Designing a nanobody against a CheX-like protein

A helical glutamate stands out on the target, the chemotaxis phosphatase CheX-like domain-containing protein from Syntrophus. It takes hydrogen bonds from two loops of the starting nanobody, beside a patch of methionines.

Target: MMEAMGKLREMITTSTFEVYEKMFFIFLEPVERKDIAYDMSTEITFKGPVEGSMKMFLTDGLVSCMVQNMLSISDEEVSDSMREDCAREATNMVCGNLLRNYDSSNVFSLSIPTCQKNNQGDLMPACSEPQADLWQAVFDSDGETLGVLLQMQRS

Starting binder: QVQLVESGGGMVQPGGSLRLSCAASGFTLSDYYMSWVRRAPGKGPEWVSYISLILGSGIYADSVKGRFTISRDNAKNTLYLQMNSLKPEDTALYYCARQNRDDGKPRLYWGQGTQVTVSS

Predicted structure:
Amino acid sequence: MMEAMGKLREMITTSTFEVYEKMFFIFLEPVERKDIAYDMSTEITFKGPVEGSMKMFLTDGLVSCMVQNMLSISDEEVSDSMREDCAREATNMVCGNLLRNYDSSNVFSLSIPTCQKNNQGDLMPACSEPQADLWQAVFDSDGETLGVLLQMQRS
Amino acid sequence: QVQLVESGGGMVQPGGSLRLSCAASGFTLSDYYMSWVRRAPGKGPEWVSYISLILGSGIYADSVKGRFTISRDNAKNTLYLQMNSLKPEDTALYYCARQNRDDGKPRLYWGQGTQVTVSS
């Protein structure tokens, strides 16, 4: 059986840290939090030796900080279009980094990420029960939130 | 070494067009977020546009949306800004900028800039 799946939450955490620190200069702290509020969500799908999807759930403040650090601009200059683009870019980088850490020997096919605003005030889906194909991690940075939800199964 | 050289500026009448170029060397342009920033006389820097890394599409400030187009040519390692329907308020020194990843702080590498002047 694939022992790498048993460590997948740790791989989500490591892969996410690497992207956020390298590309956005943001240091995330993993947290055990429920009822996660967010402002936008993204989704990417992937195919290969394993297949599935990854979703990210982000507060506007986090994404604004990502844009400000990426472009060296002030908060007043950050637009919704910039936040959406940056969230999609981050989703692609985290997923690609995760899959490389999971299986560096094979090539994966990734979709173009999508981005949706959370106009209804929904909470991040809770993974309150262990499931064979679902992992999640939640992070904090100065009161801003990032949630990652991974679905992965053998092809 | 990282180097950015802007060109293509000049004087043009209102309603005219110009195409700015930014030749990059010392790095692969498509590996970095690239942007155009302008500085009007007596003002601080104003972000104009950047190109999305994954999609390669342009994101624009409201003041230039619909009139300016950012693009890149990866084979020539060059960034472009096509400016149409120019207005006097577009008069500025235009800079090409690259994200700096080297010192752990968020800042940009800048070129020397190219002057755009829109006047009758």

All structures and binding effects here are computed predictions, not laboratory measurements. Numbering is sequential along each chain, rather than by an antibody scheme. Swaps are made on the working design, the best binder so far, and carry forward only where stated.

1. Problem: Does Y50N make the binder stick better?

Solution: No, predicted binding worsens. Y50 in CDR2 rests against target M70, L71 and D85 and hydrogen-bonds to D85. The variant has no reliable pose, but asparagine is probably too short to do both jobs.

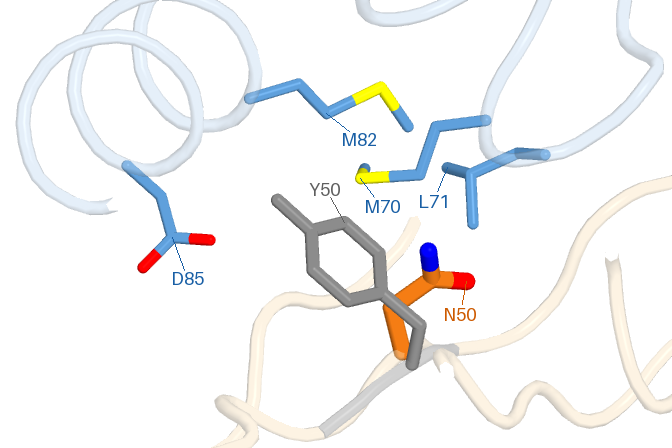
Y50N is shown with the old side chain gray, the new one orange, and target M70, L71, M82 and D85 blue. In every panel, a dashed line is a polar contact in that particular model; the text goes by what most predictions agree on, which may be fewer bonds.

2. Problem: Does L53A+I54G+R101P help or harm binding?

Solution: It is predicted to harm it. Binder L53 and I54 make backbone hydrogen bonds to target E89, I54 also meets target N92, and R101 touches target M23. Lost packing or altered loop shape could explain the variant's uncertain placement, but no single swap can be blamed.

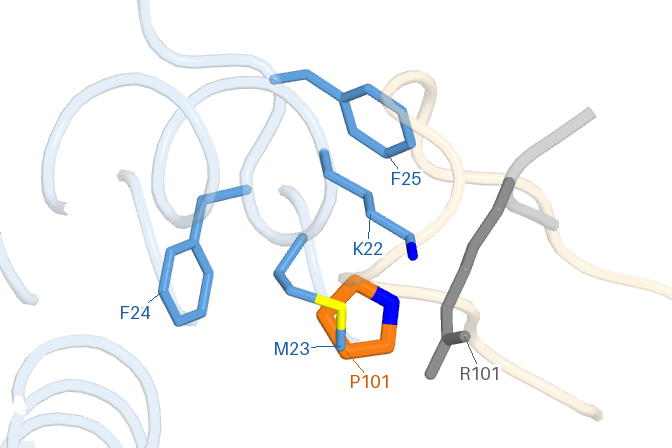
R101P is shown near target M23, F24 and F25.

3. Problem: Is binding lost with S52K?

Solution: Yes, predicted binding declines, and no clear pose emerges. S52 in CDR2 hydrogen-bonds to target D85. Lysine complements that charge but may be too long for the space.

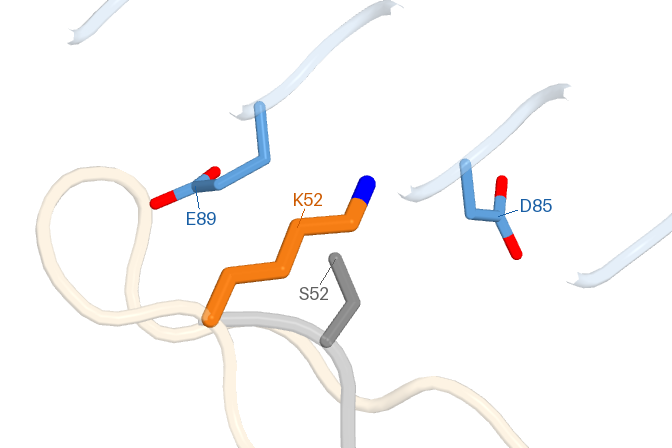
S52K is shown beside target D85 and E89.

4. Problem: Will the target be bound less tightly after P106T?

Solution: Yes, less tightly in the prediction. P106 in CDR3 lies against target F25 and N69, and its backbone hydrogen-bonds to target S72. Threonine's contacts are unresolved; proline's ring may hold the loop in shape.

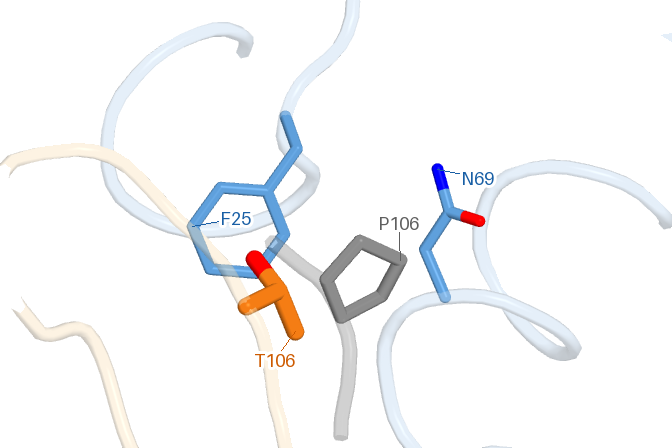
P106T is shown with target F25 and N69.

5. Problem: Does Q99A+N100S+R101Y improve the binder's grip?

Solution: No, predicted binding stays roughly where it was, so the working design stands. A99 trades a hydrogen bond to target M23's backbone for packing against target L71. S100 loses a faint contact with target F25, and Y101 meets F25 instead of M23. Binder residues 106 to 108 lose some contacts with target N69 and S72, so gains and losses may cancel.

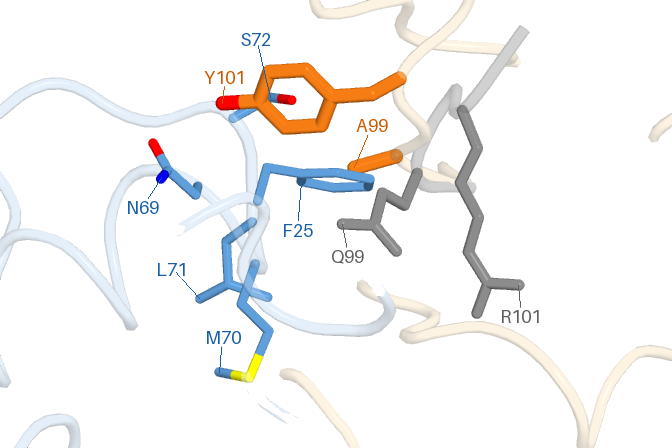
R101Y and Q99A are shown with target F25, N69, L71 and S72.

6. Problem: Plainly, does L55N help or harm?

Solution: It harms predicted binding and leaves the pose in doubt. L55 in CDR2 leans on target I112, a hydrophobic contact that a polar amide probably serves poorly.

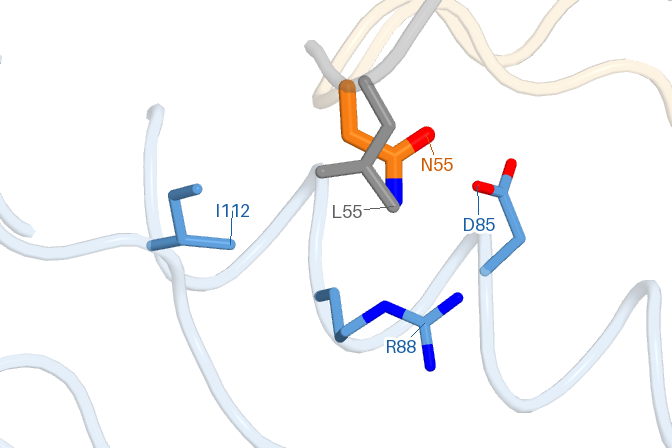
L55N is shown near target D85, R88 and I112.

7. Problem: Is binding lost with P106L?

Solution: Yes, computed binding declines, with no dependable pose. Leucine is hydrophobic enough to suit target F25, yet it fails as threonine does, suggesting that proline's shape or rigidity matters.

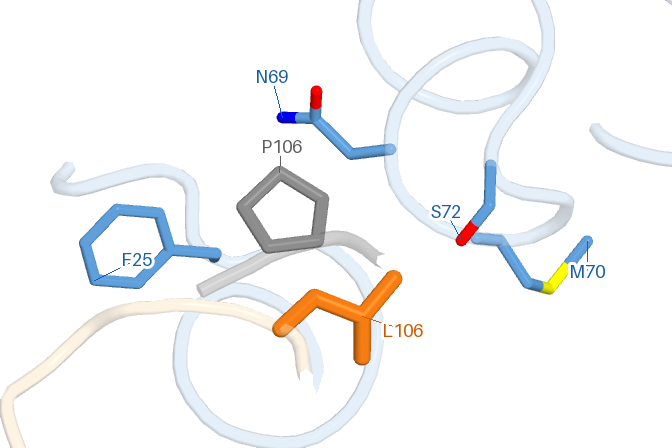
P106L is shown with target F25, N69, M70 and S72.

8. Problem: Will the target be held less tightly after Y50W?

Solution: Yes, a looser hold is predicted, and the new contacts are unclear. Tryptophan is bulkier and lacks tyrosine's hydroxyl. Together with Y50N, this suggests a need for both tyrosine's fit against target M70 and L71 and its bond to D85.

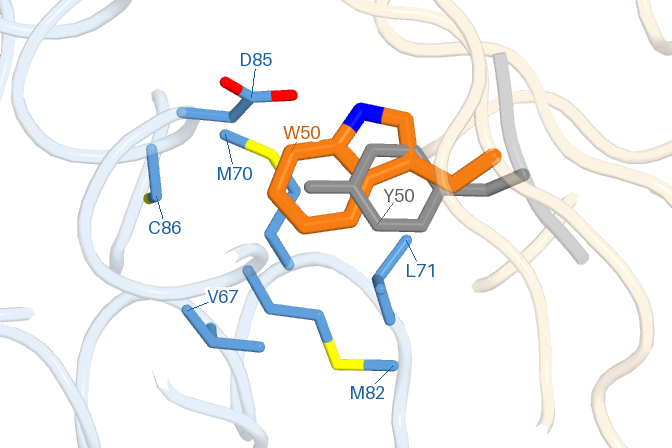
Y50W is shown among target M70, L71, M82 and D85.

9. Problem: Does Y33E+Y50D+P106A make the binder stick better?

Solution: No, modelled binding worsens and the pose is uncertain. Y33 in CDR1 contacts target M70 and hydrogen-bonds to target E89, while Y50 bonds to target D85. Acids here probably repel those carboxylates, though losing P106 may also contribute.

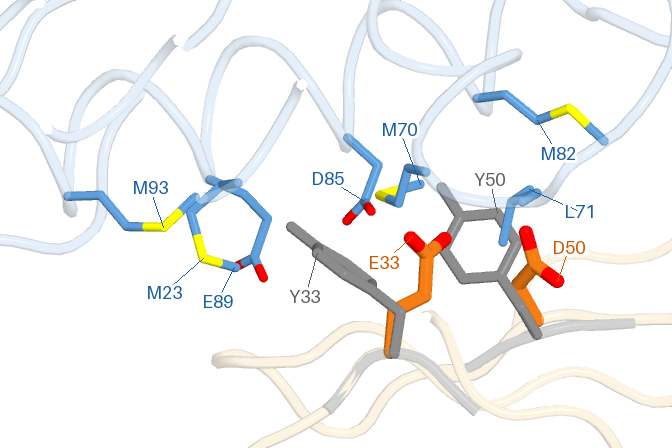
Y33E and Y50D are shown with target M70, D85 and E89.

10. Problem: Does L108I help or harm binding?

Solution: It is expected to harm it. L108 in CDR3 sits against target L71 and S72. The variant cannot be placed reliably, but branching nearer the backbone may spoil that fit.

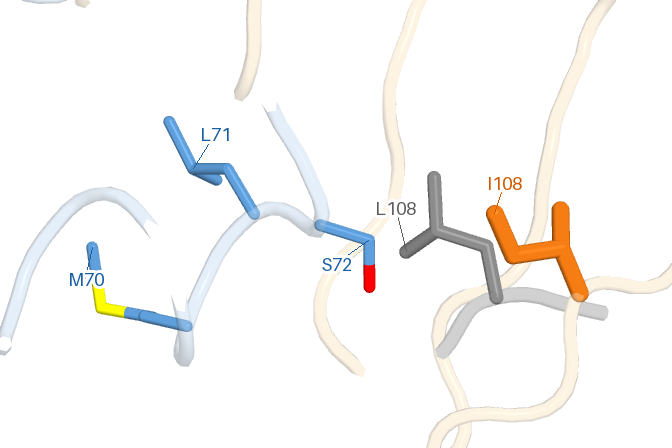
L108I is shown beside target M70, L71 and S72.

11. Problem: Is binding lost with L53Q?

Solution: Yes, predicted binding falls, without a settled pose. Binder L53 bonds to target E89 through its backbone, which glutamine could also do, so the contacts do not explain this result.

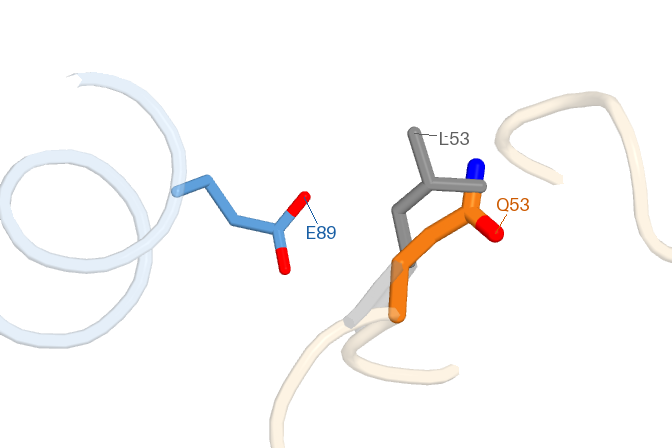
L53Q is shown with target E89.

12. Problem: Will the target be bound less tightly after S57T?

Solution: No, tighter binding is predicted, and S57T joins the working design. S57 in CDR2 has no steady target contact, whereas threonine grazes target D85. So light a touch explains little; the added methyl may steady the loop.

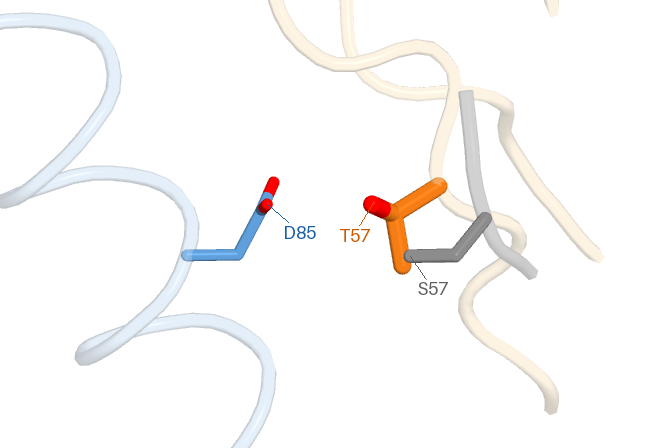
S57T is shown beside target D85.

13. Problem: Does I54S strengthen the binder's hold?

Solution: No, predicted binding is far worse, with no trustworthy pose. Besides its backbone bond to target E89, I54 nestles against target E89, N92 and M93. Serine is probably too small and polar to cover that surface.

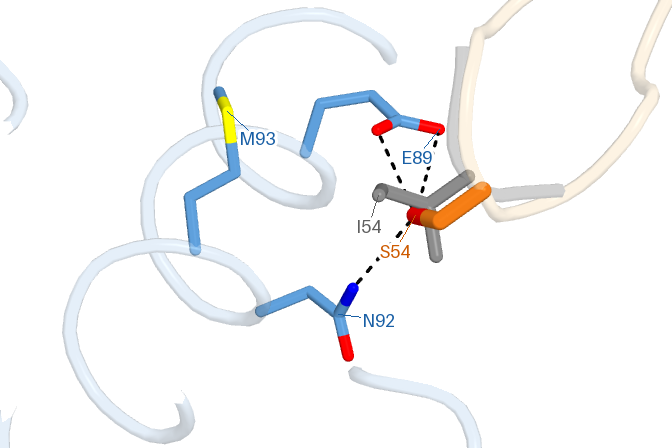
I54S is shown with target E89, N92 and M93.

14. Problem: Does Y33F+L53P+N100I help or harm?

Solution: It helps predicted binding, and all three swaps carry forward. F33 gives up the hydrogen bond to target E89 but adds packing against target F24 and E89, keeping M23, M70 and M93. P53, lacking a backbone NH, exchanges its bond to E89 for packing against E89 and M93. I100, like asparagine, only brushes target F25.

Elsewhere, binder S52 now hydrogen-bonds to target E89, binder L55 touches E89, and binder T57 bonds to target D85. Binder Q99 and R101 lose their contacts with target M23. A snugger CDR1 and CDR2 may explain the gain, but no swap can be credited alone.

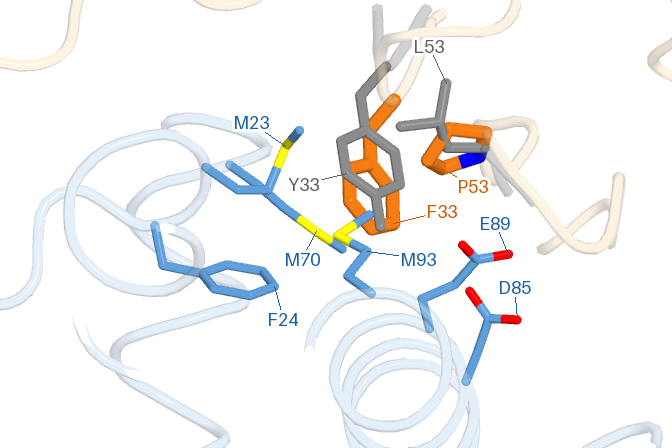
Y33F and L53P are shown with target F24, M70, E89 and M93.

15. Problem: Is binding lost with F33W+S52A+P106F?

Solution: Yes, computed binding drops sharply, leaving the pose unresolved. Tryptophan may crowd F33's place among target M23, F24, M70 and M93. Alanine cannot make S52's side-chain bond to target E89, and phenylalanine replaces the proline against target F25. Their separate effects are unknown.

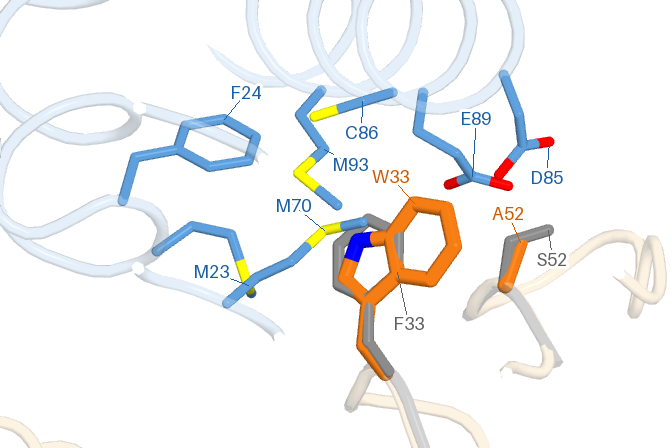
F33W and S52A are shown with target F24, M70, E89 and M93.

16. Problem: Will the target be bound less tightly after Y50I+G56E+P106A?

Solution: Yes, far less tightly by prediction, and no firm pose is found. The binder loses the tyrosine that bonds to target D85 and the proline against target F25. It also gains an acid where G56 skims target E89. Any of these could contribute.

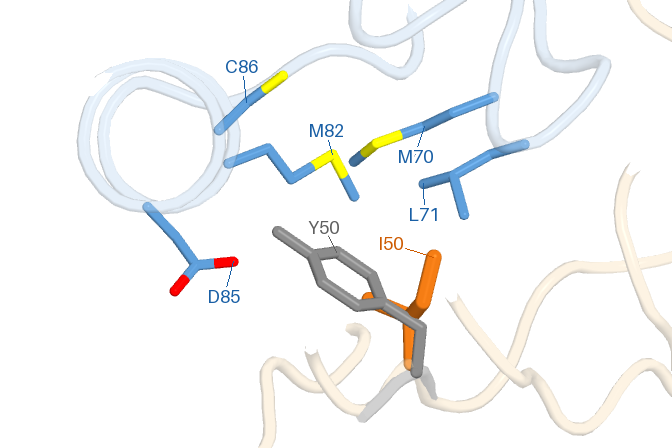
Y50I is shown among target M70, L71, M82 and D85.

17. Problem: Does Q99A make the binder stick better?

Solution: Yes, predicted binding improves greatly, and the swap is kept. Q99 in CDR3 contacts target N69 and M70, hydrogen-bonding to N69's backbone and to target S72. Alanine keeps only the M70 contact, while binder L108 gains packing against target L71. Removing a larger polar group may let CDR3 settle closer. Design 5 includes this swap without a gain, perhaps because its companion swaps or its different background mask the benefit.

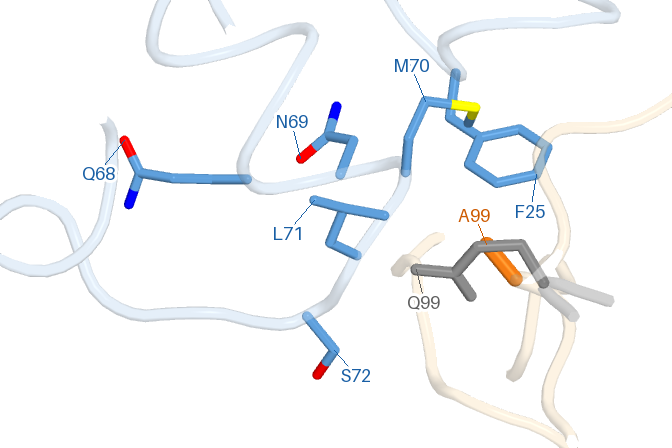
Q99A is shown near target N69, M70, L71 and S72.

The best design overall is Y33F+L53P+S57T+Q99A+N100I, with a confidently modelled interface and far better predicted binding than the start.

Final binder: QVQLVESGGGMVQPGGSLRLSCAASGFTLSDYFMSWVRRAPGKGPEWVSYISPILGTGIYADSVKGRFTISRDNAKNTLYLQMNSLKPEDTALYYCARAIRDDGKPRLYWGQGTQVTVSS

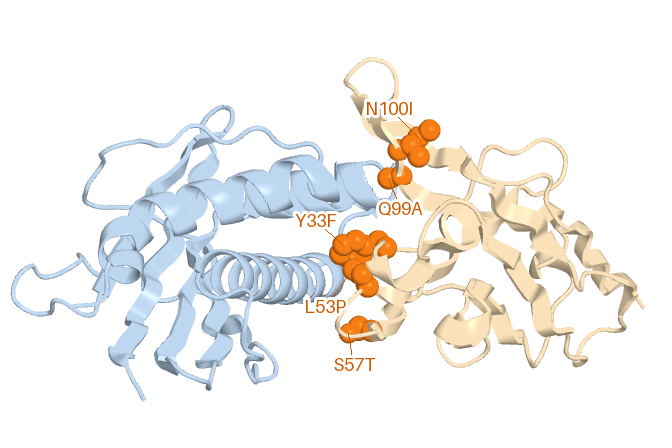
The whole final complex is shown with the target pale blue, the binder pale orange, and side chains that differ from the start as orange spheres.

What does this target want from a binder? The predictions favor neutral hydrogen-bond donors facing its two acids. Binder Y50 and T57 serve target D85, while the small S52 and the backbones of I54 and L55 serve target E89.

Around these, they favor closely fitting hydrophobic side chains: binder F33 against target F24 and M70, binder P53 and I54 over target M93, and binder L55 along target R88 and E89. Binder W47 and I59 cover target M82, though neither is varied. In CDR3, they favor a small A99 by target M70, P106 against target F25 and N69, and L108 against target L71 and S72.

They disfavor polar swaps at binder positions 53 to 55, lysine at 52, isoleucine at 108, and every tested replacement of Y50 or P106. Acids facing target D85 or E89 also look best avoided, although that evidence comes only from combined swaps.